Designing a minibinder against a PAS domain-containing protein

The target is a PAS domain-containing protein from Alphaproteobacteria.

Target sequence, possibly one domain of the protein: MMHAHARTLVSYWDSRRRSDAVPARADIAAADLRDLLGNLFMLQRHDSSHHVFRLAGTKLCDLHQRELREQNFLSFWRGYDREHMKLLLESVLANAAPGRGYATAETICGDKIDIEMVFTPLASTAGSVDRILGLYQPLQSAGRFRNRPIIRHDLTRILPPVAKQWTIPATPPPGLPDAANDR

Starting minibinder, the initial working design: MSEEIKKKKKEIAIELAKKFLSELNEVYKKYDISPSDDNEKIYKAEEEIYEKYKKEAKEKYKELEQ

The two are predicted to dock like this:
């Protein structure tokens, strides 16, 4: 079951679509997402390996105890989790449709909290689909982590966008497997 | 737990997280890389750096609690 903030973002994104396939950044009003703002972020794609924070909500920054602006989102991930996240973000942009992910975040002291993520694609002013408005939602109370920065994420599940305007092959796709626990 | 000890724990955790990030970024610079596909050299270094700073955080927290 999706967290209420994740439902709100997906529904809001869908409501802002126009006759084009994807909302532009200008179609997104911060006031409409007031309750989510602390958990929202904005990425800009420079290439497949560089999805850079342009904005990061205060709760997201507090959980990491640093400014995230201008940092590469893919640096949150390591090993094969980084590759799976890269594929998810590329799929969101290429299919112009939202994707979701789940992770376990770990603090510098070993505390763990589950994170639900939503990735919604946006068009830039020039019209290319190269921005992501995302949600980073803790699934447990995060208050006790306020003094213990998150330093690691382990990806636990990926839900890529559903294809809309093409036939799905009968052959099972090569897996986007659930991320494995730490070995 | 006194408010002074809580403040010191916060300061230590933030300091160690900054050192962790700095050391991780040096690994990426050393290999002249964005995080790229299938680079096993990075994976082992990343894990070693994570474990190092988690251990140091535990040790420093114990010191503050004594």

Every structure and binding effect described here is predicted by computation, and none is measured.

Candidate 1. What happens when p.Tyr50Phe removes a hydroxyl group from the binder's second helix?

Result: Predicted binding is essentially unchanged, and the working design keeps its tyrosine. Tyr50 rests against target Arg152, whereas Phe50 meets target Tyr80, His84 and the stretch from Leu155 to Ile158. The binder is modelled in a different placement, so the tie compares two arrangements and says little about the hydroxyl itself.

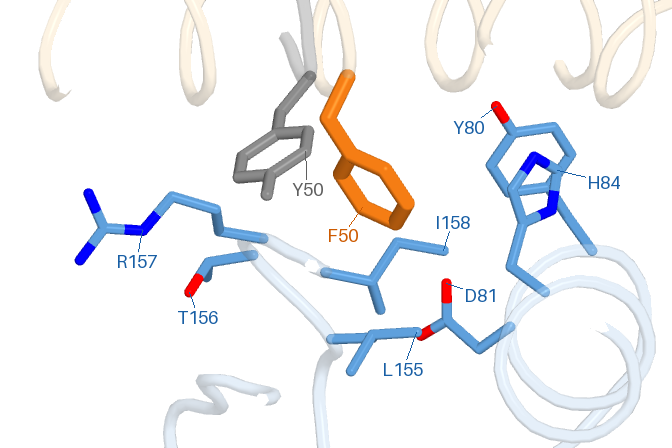
The p.Tyr50Phe site, with the old binder laid onto the new pose, shows the old side chain in gray, the new in orange and target residues including Tyr80, His84 and Leu155 in blue. Here and below, any dashes link polar atoms that lie close in one sampled model; the description keeps to bonds found in a majority of the models.

Candidate 2. How does p.Glu47Tyr, an aromatic ring in place of an acid on the second helix, affect the binder?

Result: The predicted effect is negative, and the change is dropped. Binder Glu47 forms salt bridges with target Arg78 and Arg152. The variant cannot be placed reliably on the target, plausibly because neutral tyrosine offers these two arginines no countercharge.

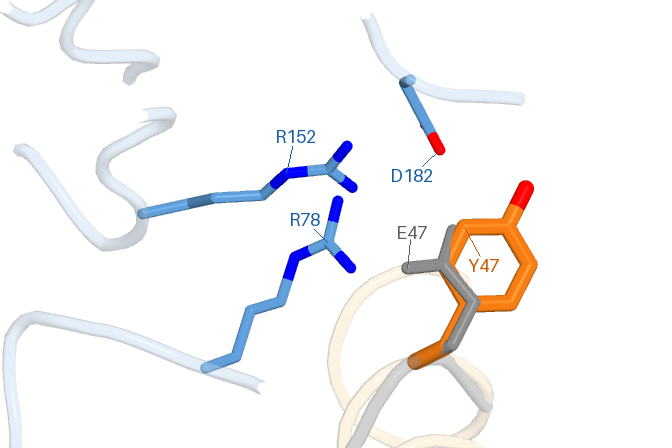
The p.Glu47Tyr variant is laid onto the earlier pose beside target Arg78 and Arg152.

Candidate 3. What does p.Ser36Val do in the loop joining the binder's helices?

Result: It ranks worse and is set aside. Ser36 only grazes target Arg82 and Glu83, yet with valine the binder's position becomes uncertain. Such light contacts do not explain the loss, though a branched, nonpolar side chain may suit the loop less well than serine.

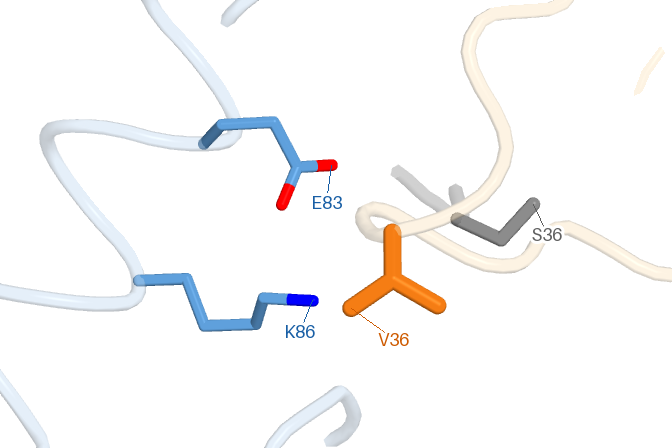
The p.Ser36Val variant appears on the earlier pose with target Glu83 and Lys86.

Candidate 4. What follows from p.Ser36Val + p.Tyr43Asp, which pairs that loop change with one in the second helix?

Result: The pair is predicted to weaken binding, and neither change is kept. Binder Tyr43 lies against target Gly79, where the absence of a side chain can let a ring approach the backbone. Aspartate would cover less of that surface, but the variant gives no dependable arrangement to inspect. Since p.Ser36Val ranks worse alone, the aspartate's share is unknown.

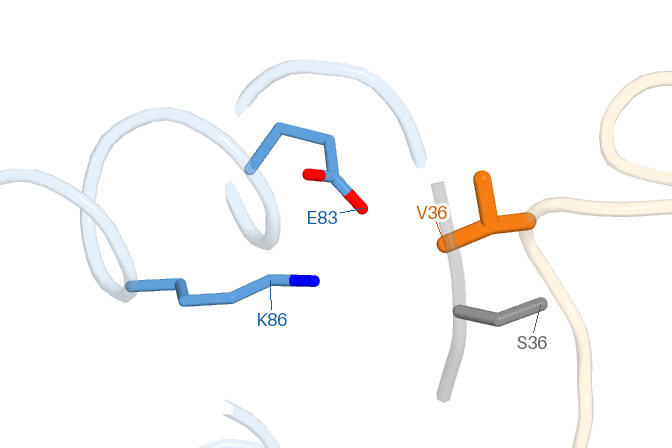
The p.Ser36Val change is shown with target Glu83 and Lys86.

Candidate 5. How does the binder respond to p.Ile14Ser in its first helix?

Result: Predicted binding is weaker, so isoleucine stays. Ile14 sits against target Gln65, while the serine variant has no well-defined placement. A small polar side chain probably cannot supply the packing surface that isoleucine provides.

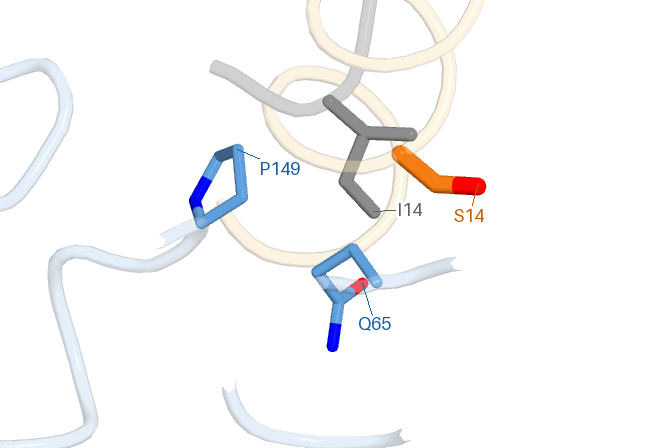
The p.Ile14Ser site appears with target Gln65 and Pro149.

Candidate 6. What is the effect of reversing a charge in the binder's loop with p.Asp37Lys?

Result: The predicted effect is positive, and this becomes the working design. Neither Asp37 nor Lys37 touches the target consistently, but binder Ile33 gains packing against target Arg82. The benefit may therefore be indirect, arising from a shift in the loop's preferred shape.

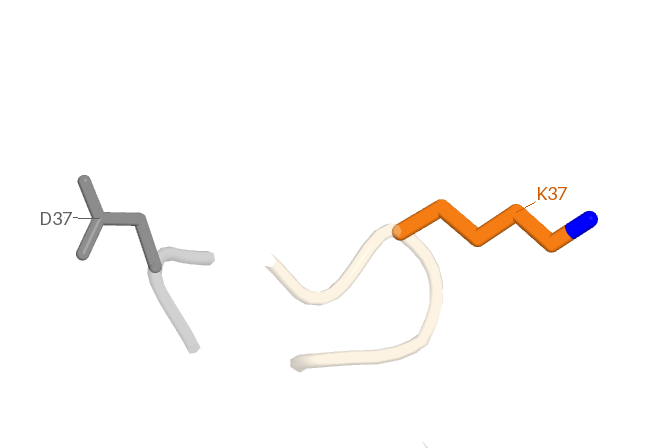
The p.Asp37Lys site is shown with the old binder laid onto the new pose and no target residue near enough to draw.

Candidate 7. With Lys37 in place, how does p.Ser34Tyr + p.Lys54Asp fare?

Result: It scores far below the working design and is discarded. In the binder's loop, Ser34 only brushes target Ser49 and His50, while Lys54 on the second helix forms a salt bridge with target Glu106. No trustworthy complex emerges for the variant. Aspartate would turn that attraction into repulsion, a likely cause, although the bulky tyrosine could also contribute.

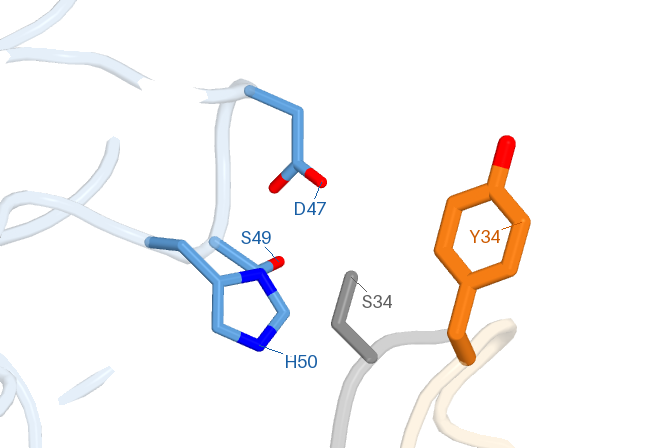
The p.Ser34Tyr change is laid onto the earlier pose near target Asp47, Ser49 and His50.

Candidate 8. What comes of changing one residue in each binder helix with p.Tyr28Phe + p.Glu46Arg?

Result: Predicted binding is much weaker, and the working design stands. Tyr28 hydrogen-bonds to target Arg82. Glu46 forms a salt bridge with that same arginine, lies along target Arg78 and hydrogen-bonds to the backbone of target Gly79. The variant's placement is unresolved, but phenylalanine lacks the bonding hydroxyl and arginine would bring positive charge to a positive patch. Either or both could account for the loss.

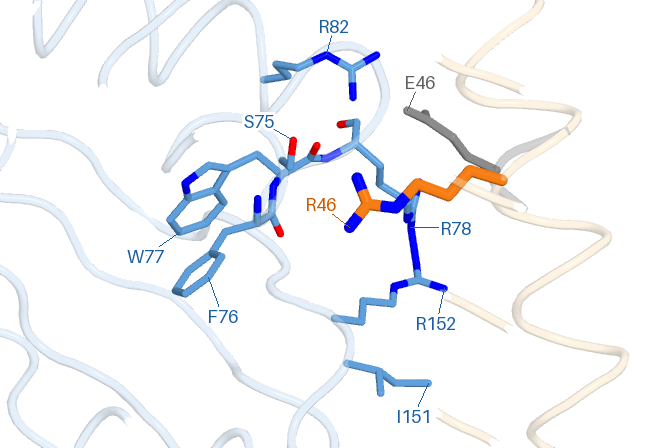
The p.Glu46Arg change is laid onto the earlier pose among target residues including Arg78, Arg82 and Arg152.

Candidate 9. What if the binder receives only p.Glu46Leu?

Result: The candidate ranks far worse, so glutamate remains. Leucine could in principle still lean on target Arg78, but it can neither pair with Arg82 nor accept a hydrogen bond from Gly79. The binder no longer settles convincingly on the target, suggesting that nonpolar bulk cannot replace these polar interactions.

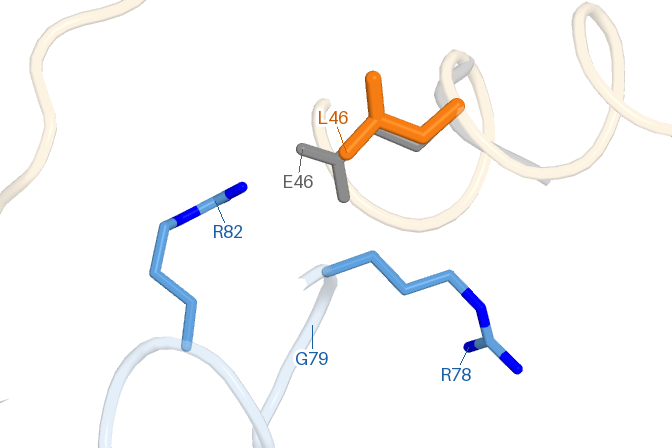
The p.Glu46Leu variant is laid onto the earlier pose with target Arg78, Gly79 and Arg82.

Candidate 10. How does p.Lys6Met + p.Ala17Thr, both in the binder's first helix, compare with the working design?

Result: It scores below it and is not carried forward. Lys6 has no lasting target contact, whereas Ala17 fits against target Pro149. The variant cannot be positioned with confidence. Threonine may crowd a spot suited to a methyl group, but neither change is tested alone.

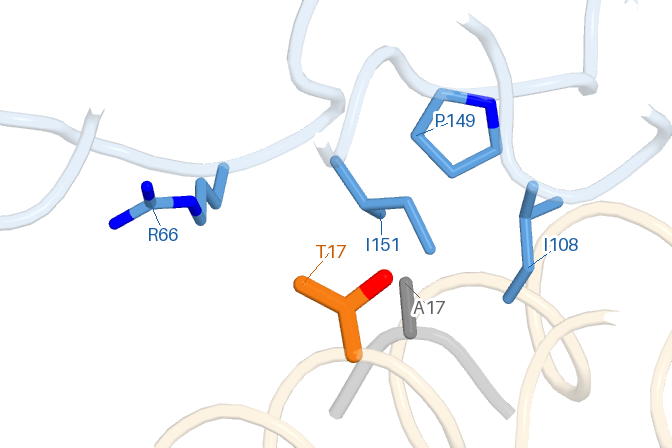
The p.Ala17Thr site is shown with target Arg66, Ile108, Pro149 and Ile151.

Candidate 11. What does p.Glu47Tyr do now that the binder carries Lys37?

Result: It is predicted to weaken binding greatly and is again rejected. Glu47 still bridges target Arg78 and Arg152 in the working design, and tyrosine again leaves the complex ill-defined. A loss in both backgrounds supports the inference that the negative charge matters.

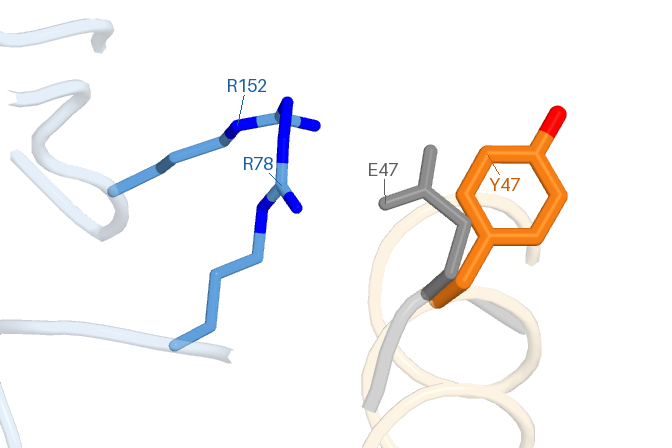
The p.Glu47Tyr variant is overlaid on the earlier pose next to target Arg78 and Arg152.

Candidate 12. What happens with p.Lys10Asp + p.Leu21Phe along the binder's first helix?

Result: Predicted binding is much stronger, and both changes enter the working design. Lys10 simply rests against target Asn147, whereas Asp10 keeps that contact and adds a hydrogen bond. Phe21 retains leucine's contact with target Arg66 and also reaches Ile151, and binder Ile14 gains contact with Asn147. A short hydrogen-bond acceptor and a broader ring could each improve the fit, so the credit belongs to the pair.

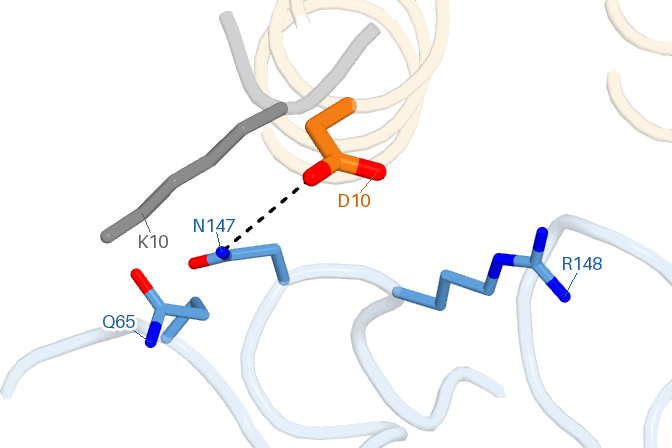
The p.Lys10Asp change appears with target Gln65, Asn147 and Arg148.

Candidate 13. How does p.Asp10Glu + p.Pro35Ser, which lengthens the new acid and replaces the binder's loop proline, turn out?

Result: The predicted effect is roughly neutral, and neither change is adopted. Glu10 touches target Asn147 without the hydrogen bond. Ser35 gives up proline's contacts with target Glu83 and Lys86, and binder Ile33 loses its packing against target Leu74, Ser75 and Arg82. These losses do not explain the tie, and they caution against treating every modelled contact as essential.

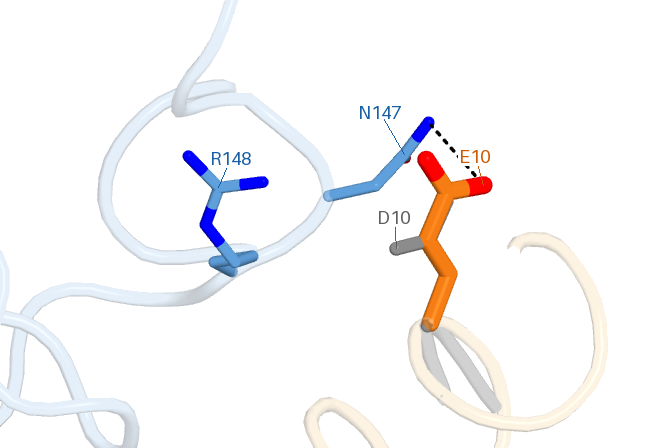
The p.Asp10Glu change is shown beside target Asn147 and Arg148.

Candidate 14. What is the effect of p.Ile33Gln, a polar amide in place of a hydrocarbon side chain in the binder's loop?

Result: The candidate ranks worse, and Ile33 is retained. Isoleucine nestles against target His50, Leu74, Ser75 and Arg82, while glutamine finds no steady partner, although binder Tyr28 gains packing against Arg82. Glutamine may prefer solvent to this patch. Candidate 13 sheds several of the same contacts without a penalty, however, so lost packing is at most a partial explanation.

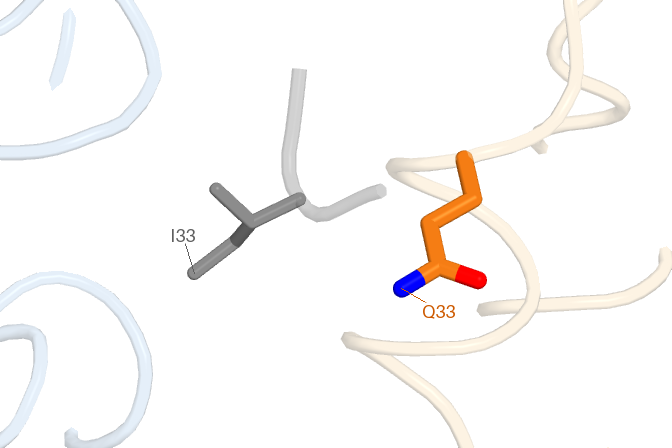
The p.Ile33Gln site appears with the old binder laid onto the new pose and no target residue within drawing range.

Candidate 15. What follows when p.Phe21His exchanges one ring for another on the binder's first helix?

Result: The change is predicted to strengthen binding and joins the working design. Phe21 contacts target Arg66 and Ile151, while His21 keeps only Arg66, so the contacts alone do not account for the gain. One possibility is that a smaller, more polar ring is better suited to the surroundings of a charged arginine.

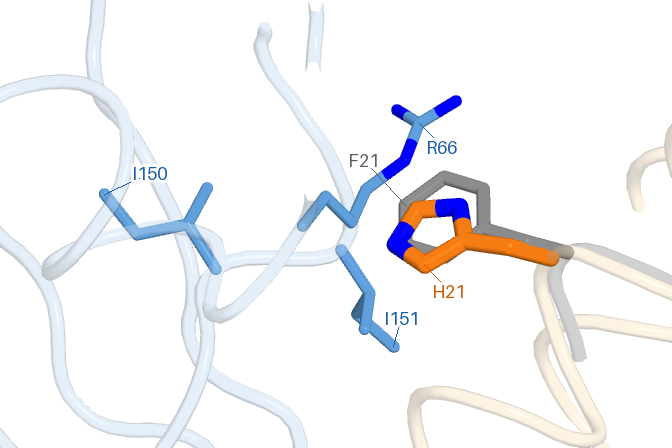
The p.Phe21His site is shown with target Arg66, Ile150 and Ile151.

Candidate 16. How does p.Asp38Tyr, near the start of the binder's second helix, fare?

Result: The predicted effect is negative, so aspartate stays. Asp38 has no persistent target contact, whereas Tyr38 lies against target Gly79 and Tyr80 and makes a backbone hydrogen bond with Glu83. Meanwhile, binder Tyr28 loses contact with target Ser75, and binder Ile33 with Leu74 and Ser75. The new contacts may draw this end of the binder into a less favorable fit.

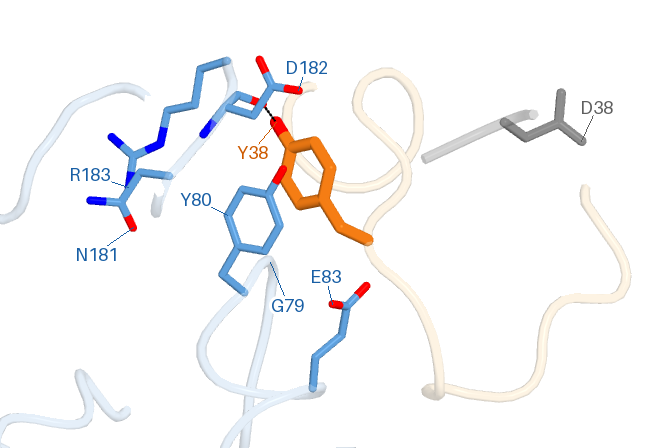
The p.Asp38Tyr site, with the old binder laid onto the new pose, appears near target residues including Gly79, Tyr80 and Glu83.

Candidate 17. What does p.Pro35Ala do in the binder's loop?

Result: It ranks about level with the working design, which keeps proline. Here Pro35 only skims target Ser49, Glu83 and Lys86. Alanine makes no regular contact, and binder Ile33 slips away from target Leu74 and Ser75. Together with candidate 13, this suggests that the loop does not depend on proline's rigidity.

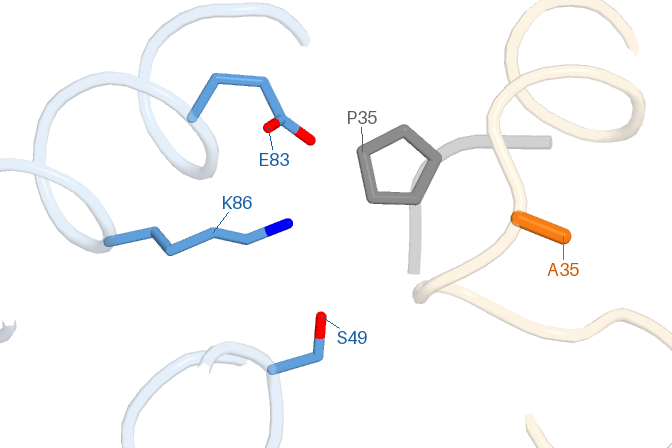
The p.Pro35Ala change appears with target Ser49, Glu83 and Lys86.

Candidate 18. What happens when p.Glu46Gln preserves the size of this binder side chain but removes its charge?

Result: Predicted binding is far weaker, and the change is rejected. Gln46 still lies along target Arg78, but the salt bridge to Arg82 and the hydrogen bond to the Gly79 backbone disappear. Binder Leu16 also loses contact with target Ile108, and binder Ile33 with target Ser75. Since glutamine and leucine each cause a large loss alone, as does the pair containing arginine, the carboxylate appears to be what this position needs.

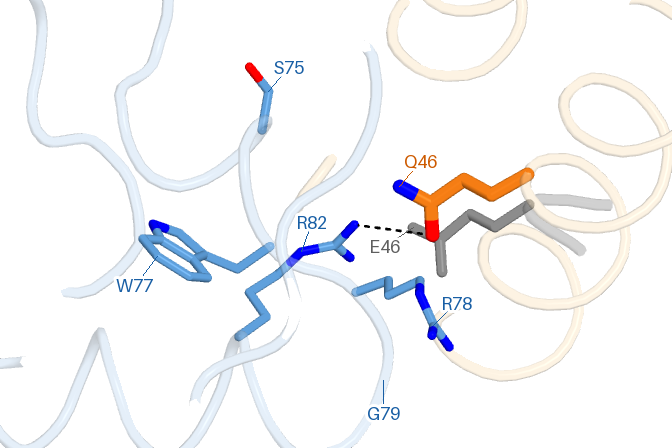
The p.Glu46Gln site is shown with target residues including Arg78, Gly79 and Arg82.

The best design overall is candidate 15, which differs from the start by p.Lys10Asp + p.Leu21His + p.Asp37Lys. It ranks far better than the starting design, and its interface is predicted with confidence.

Final sequence: MSEEIKKKKDEIAIELAKKFHSELNEVYKKYDISPSKDNEKIYKAEEEIYEKYKKEAKEKYKELEQ

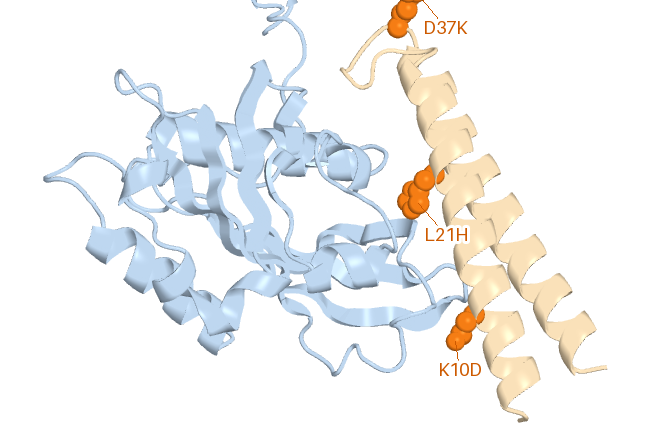
The whole final complex shows the target in pale blue, the binder in pale orange and the side chains that differ from the start as orange spheres.

Against this target, the predictions most clearly favor acids on the binder's second helix facing the target's arginines. Binder Glu46 engages target Arg82 and the Gly79 backbone, and Glu47 pairs with Arg152. Binder Lys54 supplies a salt bridge to target Glu106, and Tyr28 a hydrogen bond to Arg82, though the evidence for these two comes from paired changes. Binder Tyr43 covers target Gly79, while Tyr50 hydrogen-bonds to Glu106 and rests against Ile151 and Arg152.

On the first helix, the predictions favor nonpolar bulk at Ile14, probably a small residue at position 17 against target Pro149, and histidine over phenylalanine at position 21 beside target Arg66. An acid at position 10 appears to suit target Asn147, although its contribution is never isolated. Binder Leu16 and Phe20 meet target Ile108 and Ile151, and Tyr61 on the second helix meets Cys109, but none of the three is varied. In the binder's loop, Ile33, Ser36 and Lys37 are preferred to the alternatives tried, while position 35 is tolerant.

The predictions argue against removing the charge at binder position 46 or 47, putting polar residues in place of Ile14 or Ile33, and introducing valine at 36 or tyrosine at 38, even though that tyrosine makes new contacts of its own.